# Side-chain swaps in a minibinder against 50S ribosomal protein L7/L12

The target is 50S ribosomal protein L7/L12 from Bacteria candidate phyla.

Target sequence: MSDLPEKQVKRLKSLIQEAETNLAAAKELLISLVGEDPAITRNVEEVAGKVIEGVFDGQNMIGPDGKTYPVPANYASKSKLIEGDILKLTIADDGGFIYKQIGPVARKQLIGTLVQHDGGYFVEVSGREYRVLLASVTYFRAKVGDQISVVVPEDNREAEWAAIEAPL

Starting binder sequence: QHKYPWLSEEIRRYFIMFLEAFQEGYITIEQGIANLFKTFEDDPEGIKEIEENYDKILEAFRKLQQ

The two are predicted to dock like this:
Amino acid sequence: MSDLPEKQVKRLKSLIQEAETNLAAAKELLISLVGEDPAITRNVEEVAGKVIEGVFDGQNMIGPDGKTYPVPANYASKSKLIEGDILKLTIADDGGFIYKQIGPVARKQLIGTLVQHDGGYFVEVSGREYRVLLASVTYFRAKVGDQISVVVPEDNREAEWAAIEAPL
Amino acid sequence: QHKYPWLSEEIRRYFIMFLEAFQEGYITIEQGIANLFKTFEDDPEGIKEIEENYDKILEAFRKLQQ
């Protein structure tokens, strides 16, 4: 029998907390054992975490190395990310991947009509189309033909993506 | 592209990111697998796909462990 979604989330949080406790204990033990060897201590510190900053391109984060890092569509939709927003990806001590927007670009609000073609969703505004994430359409329960409020970068007329702000 | 064709594109993108993080020493195999389930926790079809391919996912991580 499958658990309810809320029960599964609570169980996952509990498992995560247990893993965090075990990881902390393992780190303390490892530091205690290898603190006498700087080379080994250095390797332990390299496992402890990493921070990557990048620019949101409408779907992904482009890192300073030119690599593309996938951004969870639900996060992008709920956070209303737009092209040019600066993101931080942290690989936490417990191994979690945490995205945080740290540098929003100026936003311009538009009102348009949700349309669908070529397997994707778009908002049409005065003869121009902006792509929107499927996850945003689902989250806001928008339907083709709806008038929706979206945001785009104020100073980037070449932007291809819009973030859904609210249904009307 | 030939890497991991047995996964749908969306799952594969995240799988590759977690494999690379493991290879670079930032996460364990267990953390990589947990991240994959967490990423798709609201996608029952995605969860089913991860579960159906669990052995291949685990094997891919273990191949990088060498």

All structures and effects described here come from comparing computed predictions, and none is measured.

## 1. M17R

M17R replaces a methionine in the binder's first helix that rests against target Y69, P70 and F97. The mutant is expected to be a much weaker binder than the starting design and is dropped. It has no reliable modelled pose, probably because a charged group is costly to bury among these largely nonpolar rings.

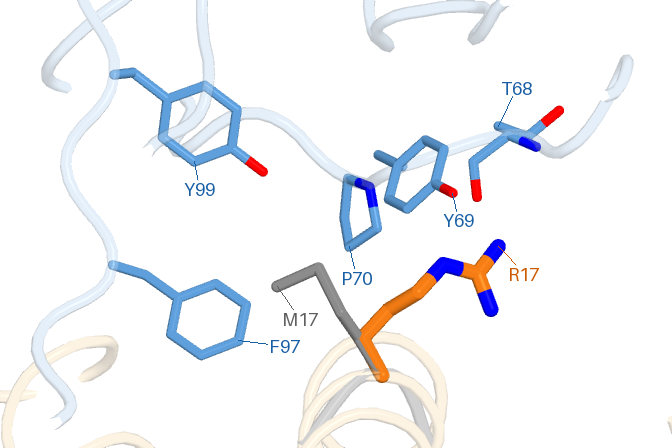
M17R is overlaid on the earlier pose near target Y69, P70 and F97, with the old side chain gray, the new one orange and target residues blue. Each close-up shows one of several predicted models, with close polar atoms joined by dashes; only those that persist from model to model count as bonds in the text.

## 2. Y14I/N35L

Y14I/N35L alters both interface helices. Binder Y14 lies against target P70 and P72 and hydrogen-bonds to the V71 backbone, while binder N35 bonds to the backbone of target G95. A much weaker binder is expected, and the starting design stays. No dependable pose emerges. Isoleucine lacks a ring to cover the prolines and leucine's side chain cannot hydrogen-bond, so either swap could be responsible.

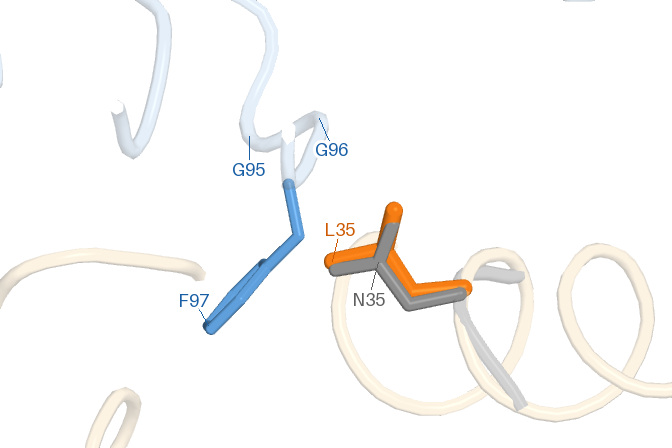
N35L is overlaid on the earlier pose beside target G95, G96 and F97.

## 3. Y26N/Q31E

In Y26N/Q31E, the outgoing loop tyrosine touches target K50 and I91, and the helix 2 glutamine touches target D94 and G95, bonding to the D94 backbone. The mutant is expected to bind about as well as before and is not adopted. Binder N26 still meets target I91 and bonds to the G49 backbone, while binder E31 keeps the packing without the hydrogen bond. The new bond may offset the lost one.

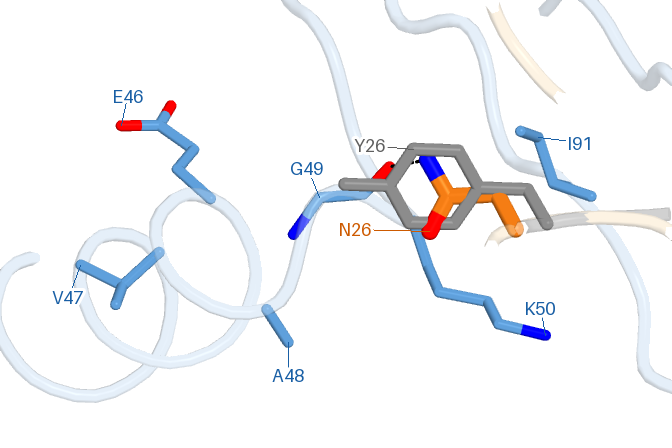
Y26N is shown with target G49, K50 and I91.

## 4. G25D/N35L/D42H

G25D/N35L/D42H changes two loop residues and the helix 2 asparagine that bonds to target G95. Binder G25 only grazes target E46 and V47, and binder D42 grazes target N74. This mutant is expected to be a far weaker binder and is discarded. Its placement is uncertain. Sharing N35L with mutant 2 casts suspicion on that swap, although an aspartate near target E46 could also be unfavorable.

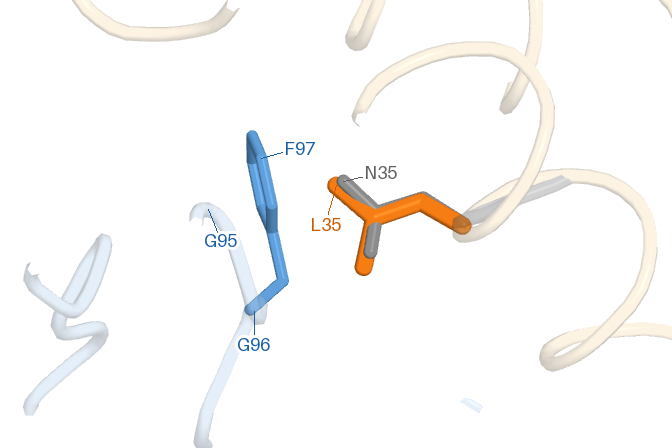
N35L is superposed on the earlier pose near target G95 and F97.

## 5. F18Y

F18Y adds a hydroxyl to a helix 1 ring that leans on target F97. The mutant is expected to be a stronger binder and becomes the working design. Binder Y18 preserves the aromatic contact, but no new hydrogen bond appears, so the contacts do not explain the gain.

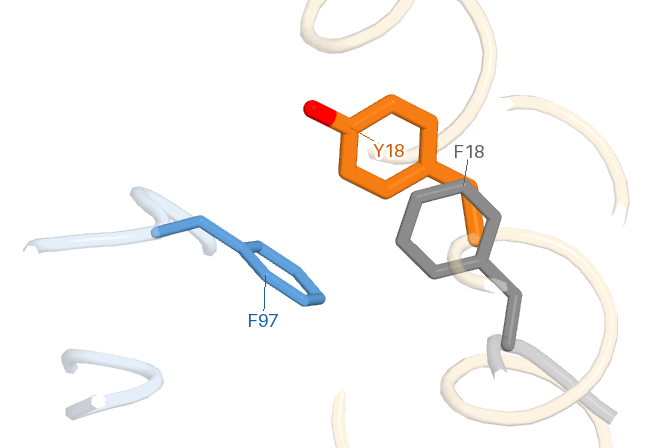
F18Y is shown next to target F97.

## 6. E24F/I33T

E24F/I33T removes a helix 1 glutamate that forms salt bridges with target K50 and K67 in the working design, along with a helix 2 isoleucine that has no stable target contact. Expected binding is essentially unchanged, and neither swap is kept. Neither new residue engages the target, and binder M17 loses touch with target Y69. The salt bridges seem dispensable, perhaps because water competes for these charges.

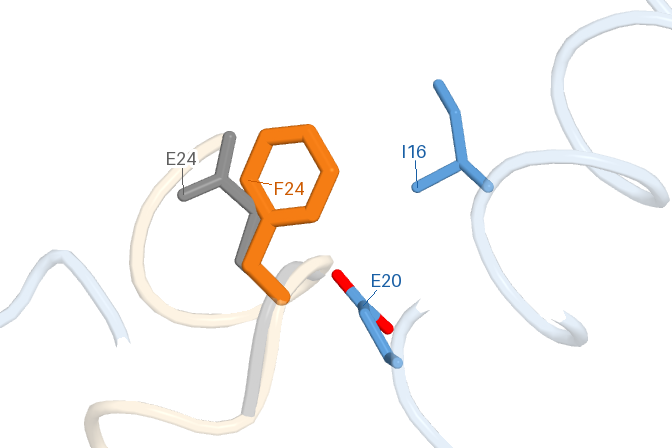
E24F is shown near target I16 and E20, with the old binder laid onto the new pose.

## 7. I27S/Q31R

I27S/Q31R changes a loop isoleucine that sits against target G95 and F97, and the glutamine that touches target G95 and bonds to the D94 backbone. The result is expected to be a much weaker binder and is set aside. It cannot be positioned with confidence. Since mutant 3 tolerates losing the glutamine's bond, the loss of isoleucine's nonpolar bulk is a plausible cause, though the long arginine may also interfere.

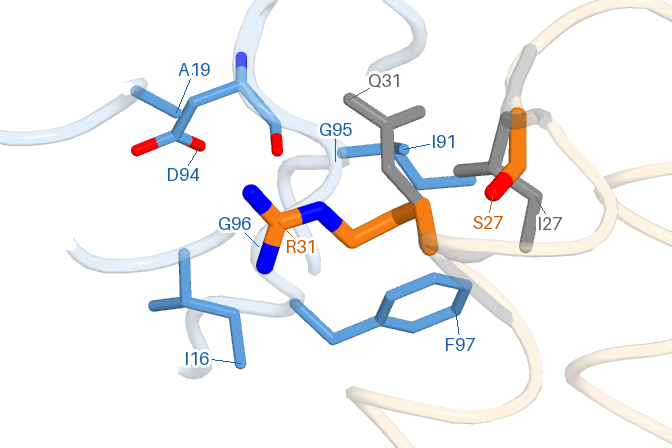
I27S and Q31R are overlaid on the earlier pose near target D94, G95 and F97.

## 8. M17L/A21V/E30R

M17L/A21V/E30R alters two helix 1 residues that meet target F97, with the methionine also reaching target Y69 and P70. Binder E30, in helix 2, has no regular partner. A far weaker binder is expected, so the working design stands.

The pose shifts. Binder L17 touches target T68 and P70 but leaves Y69 and F97, binder V21 stays on F97, and binder R30 remains unengaged. Despite some new packing elsewhere, binder R13 loses target N60 and P70, and binder E20 loses its salt bridge to target K67. The branched side chains may fit poorly around F97 and displace the helix.

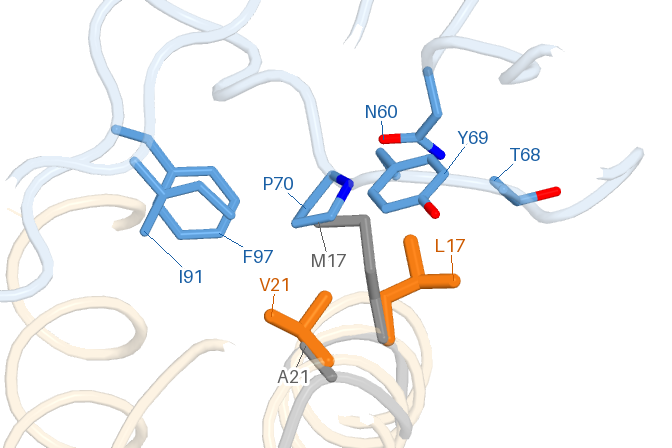
M17L and A21V are shown with target T68, P70 and F97, with the old binder laid onto the new pose.

## 9. A21I/E51V

A21I/E51V enlarges the alanine facing target F97 and replaces a helix 3 glutamate that makes no lasting target contact. The mutant is expected to be a much weaker binder and is not retained. No trustworthy pose is found. Crowding at binder position 21 would fit both this result and mutant 8, although an effect of E51V on the fold cannot be excluded.

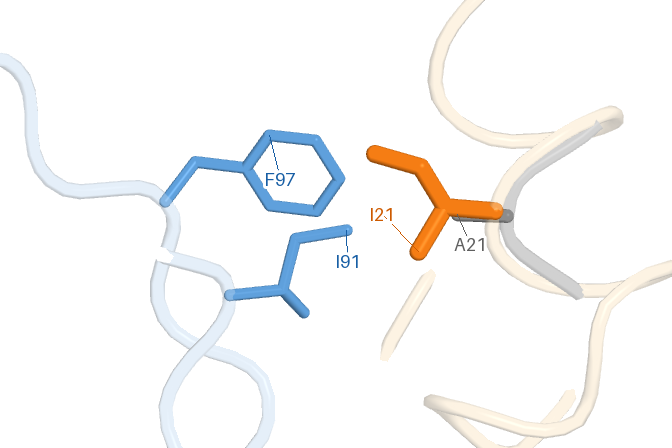
A21I is superposed on the earlier pose beside target I91 and F97.

## 10. I27N/A34M/E51K

Of the residues changed in I27N/A34M/E51K, only the loop isoleucine consistently touches the target, at G95 and F97. Binder A34 lies in helix 2 and E51 in helix 3. The combination is expected to be a far weaker binder and is dropped. Its pose is unresolved. As in mutant 7, a polar group replaces a hydrocarbon beside target F97, a likely cost that cannot be separated from the accompanying swaps.

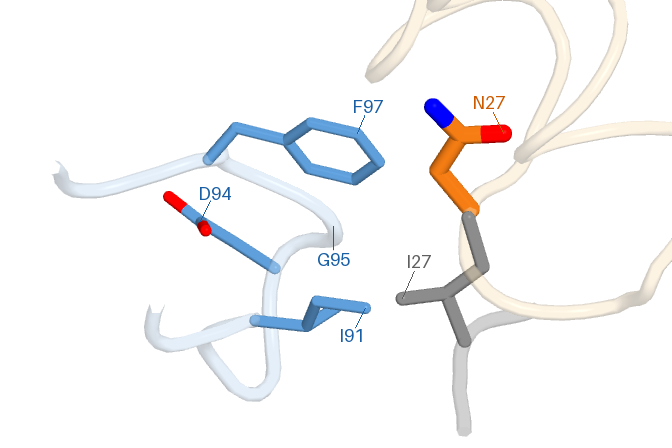
I27N is shown with target I91, G95 and F97.

## 11. R13Q/Y26L/T39V

R13Q/Y26L/T39V spans both interface helices and the loop between them. Binder R13 bonds to target N60 and touches P70, binder Y26 lies on target K50 and I91, and binder T39 has no steady partner. A stronger binder is expected, and all three swaps enter the working design.

Binder Q13 keeps only the contact with target P70, binder L26 nestles against target G49 and I91, and binder V39 brushes target P72. Binder Q31 gains packing on target D94, while binder M17 loses target Y69 and binder E24 loses its bridge to target K50. A better nonpolar fit may outweigh the lost polar contacts, but no single swap can be credited.

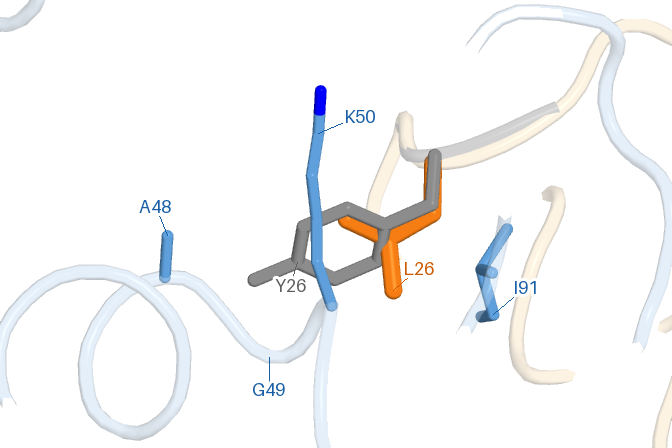
Y26L is shown with target G49, K50 and I91, with the old binder laid onto the new pose.

## 12. E20D/I27Y

E20D/I27Y shortens the helix 1 glutamate that pairs with target K67 and enlarges the loop isoleucine on target G95 and F97. This mutant is expected to be a much weaker binder and goes no further. Its orientation on the target is uncertain. Aspartate may fall short of the lysine, or tyrosine may be too large for the space isoleucine fills.

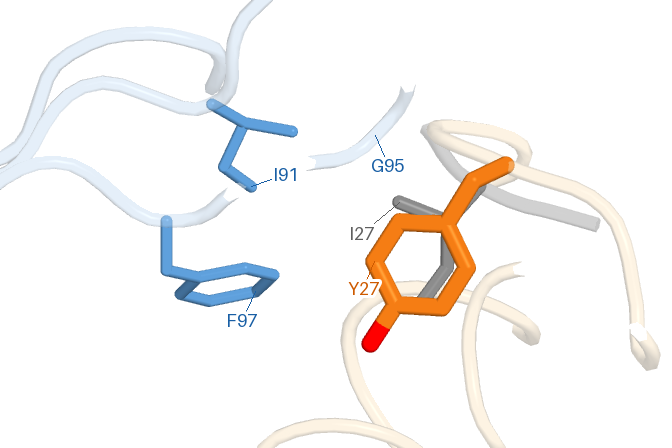
I27Y is overlaid on the earlier pose near target I91, G95 and F97.

## 13. P5D/Y14F

P5D/Y14F changes a loop proline with no stable target contact and the helix 1 tyrosine, which in the working design touches target P70 and P72 but no longer bonds to V71. The mutant is expected to be a stronger binder and takes over as the working design. Binder F14 covers target P70, V71 and P72, while binder D5 stays unengaged. Shedding an unpaired hydroxyl probably helps the ring settle on this nonpolar stretch, though P5D may contribute indirectly.

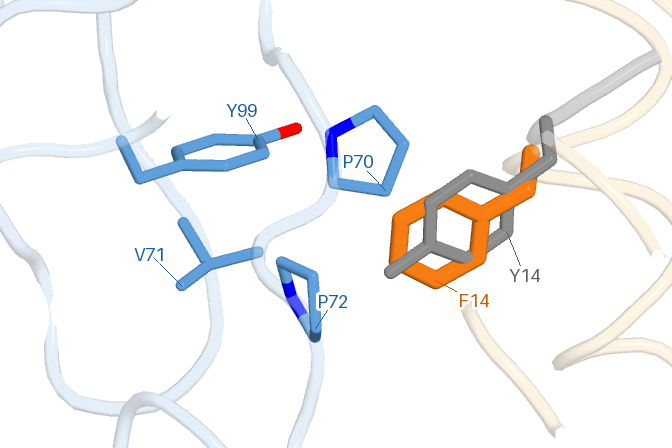
Y14F is shown against target P70, V71 and P72.

## 14. H2R/E24D/E30N

H2R/E24D/E30N affects the binder's N-terminal loop, helix 1 and helix 2, at positions with no persistent target contact in the working design. Expected binding stays about level, and the swaps are not carried forward. The new residues also remain unengaged, which probably explains why the changes in charge matter little.

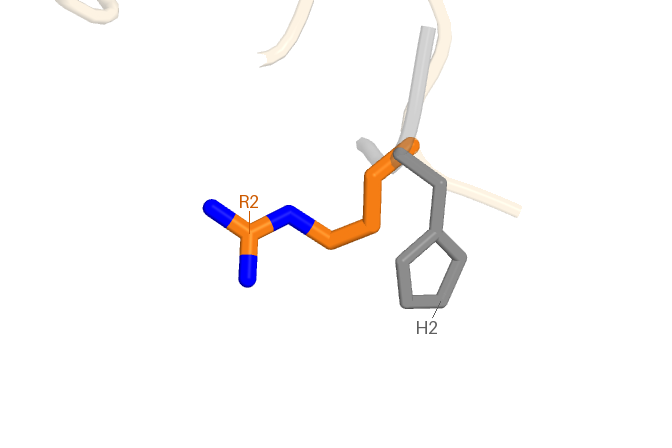
H2R is shown with no target residue close enough to draw.

## 15. L26R/N35V

L26R/N35V replaces the loop leucine on target I91 and the asparagine bonded to the target G95 backbone. The mutant is expected to be a far weaker binder, leaving the working design in place. No reliable pose is obtained. Valine's side chain cannot make the hydrogen bond, echoing both N35L mutants. Binder position 26 accepts tyrosine, asparagine and leucine, but arginine could be repelled by nearby target K50.

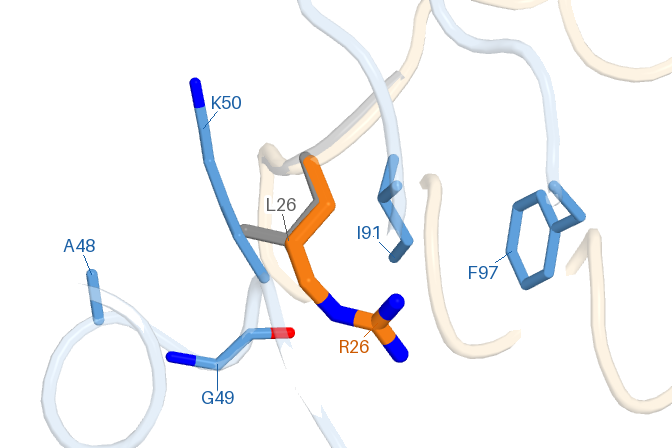
L26R is superposed on the earlier pose near target K50 and I91.

## 16. E10D/Q13D

E10D/Q13D puts aspartate at two helix 1 positions, where binder E10 skims target A73 and binder Q13 touches target P70. An equally strong binder is expected, roughly, and the working design is unchanged. Binder D10 loses its faint contact, while binder D13 still meets the proline. Arginine, glutamine and aspartate all make that contact, suggesting that it depends little on charge.

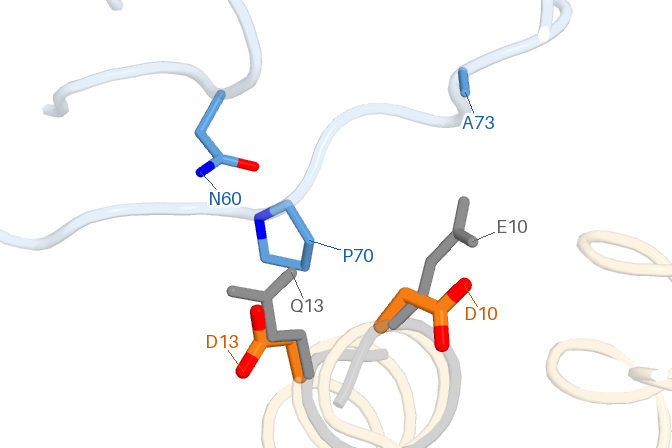
E10D and Q13D are shown with target N60, P70 and A73.

## 17. I11V/G32A/I33L

I11V/G32A/I33L makes conservative changes in helices 1 and 2, at residues that do not regularly touch the target. The mutant is expected to bind much as the working design does and is not kept. No new residue engages the target, and the fold presumably absorbs these small differences.

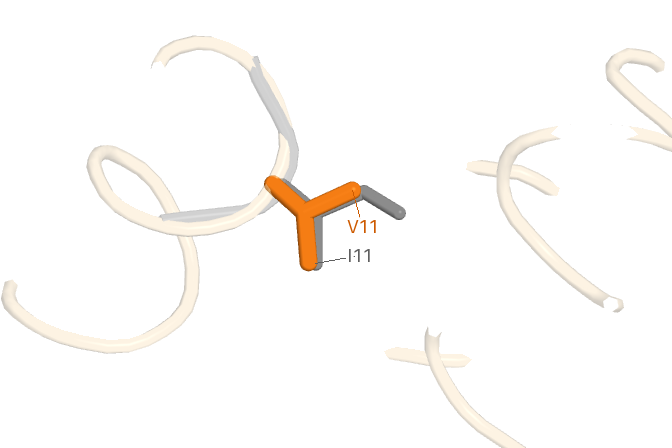
I11V is shown with no target residue within drawing range.

## 18. A21L

A21L enlarges the helix 1 alanine that sits against target F97. A much weaker binder is expected, and the alanine stays.

Binder L21 reaches target I91 as well as F97, but binder L26 loses I91 and binder I27 loses target G95 and F97. Binder F14 gains contact with F97, and binder E10 and Y18 bond to the backbone of target A73 and G95, respectively, without making up the loss. Leucine appears to wedge the binder's loop away from the target, consistent with the valine and isoleucine mutants at this position.

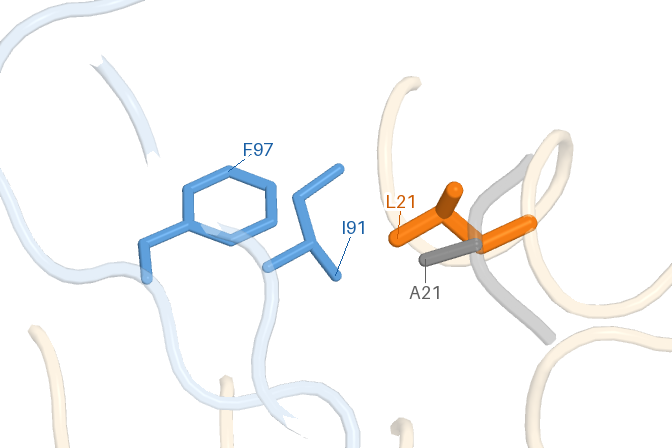
A21L is shown beside target I91 and F97.

## 19. G32A

G32A adds a methyl group at a helix 2 position with no stable target contact. Expected binding is about the same, and the swap is not adopted. Binder A32 makes no steady contact either. Alanine generally suits a helix better than glycine, but any such benefit does not show at this interface.

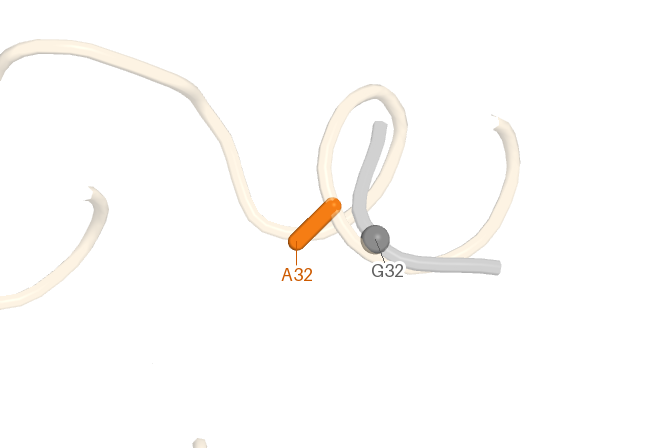
G32A is shown with no target residue near enough to draw.

## What the predictions favor against this target

The best design is mutant 13, which carries P5D/R13Q/Y14F/F18Y/Y26L/T39V. It has a confidently modelled interface and is expected to be a much stronger binder than the starting design.

Final binder sequence: QHKYDWLSEEIRQFFIMYLEAFQEGLITIEQGIANLFKVFEDDPEGIKEIEENYDKILEAFRKLQQ

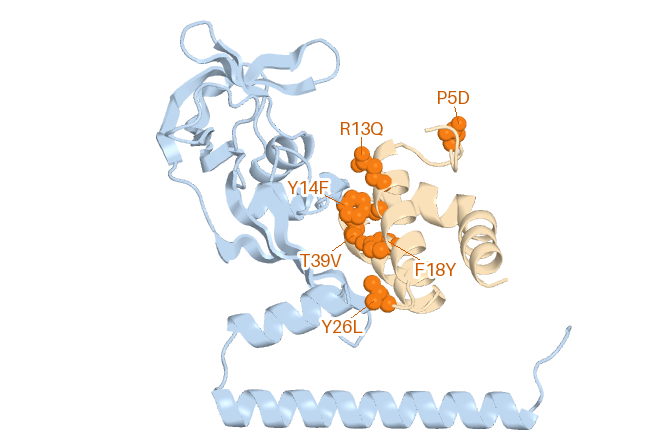
The final complex shows the target in pale blue, the binder in pale orange and side chains that differ from the start as orange spheres.

The predictions favor close, mostly nonpolar packing around target F97 and the P70–P72 stretch. Binder M17, Y18, A21 and I27 surround F97, and the models prefer flexible methionine at 17, tyrosine over phenylalanine at 18, small alanine at 21 and isoleucine at 27. The best design also places an aromatic F14 across target P70–P72, V39 on target P72 and L26 on target I91, although each of these arrives with other swaps.

Polar contacts complete the modelled interface. Binder N35 and Q31 bond to the backbone of target G95 and D94, respectively, binder E20 pairs with target K67, and binder D42 engages target N74 and K78. The asparagine appears worth keeping, whereas the glutamine's bond seems expendable, and binder positions 13 and 24 tolerate varied side chains.

The clearest things to avoid are arginine at binder position 17 and added bulk at 21, each supported by a single swap. Every mutant that replaces binder I27 or N35 is also expected to be a much weaker binder, though that evidence comes only from combined swaps.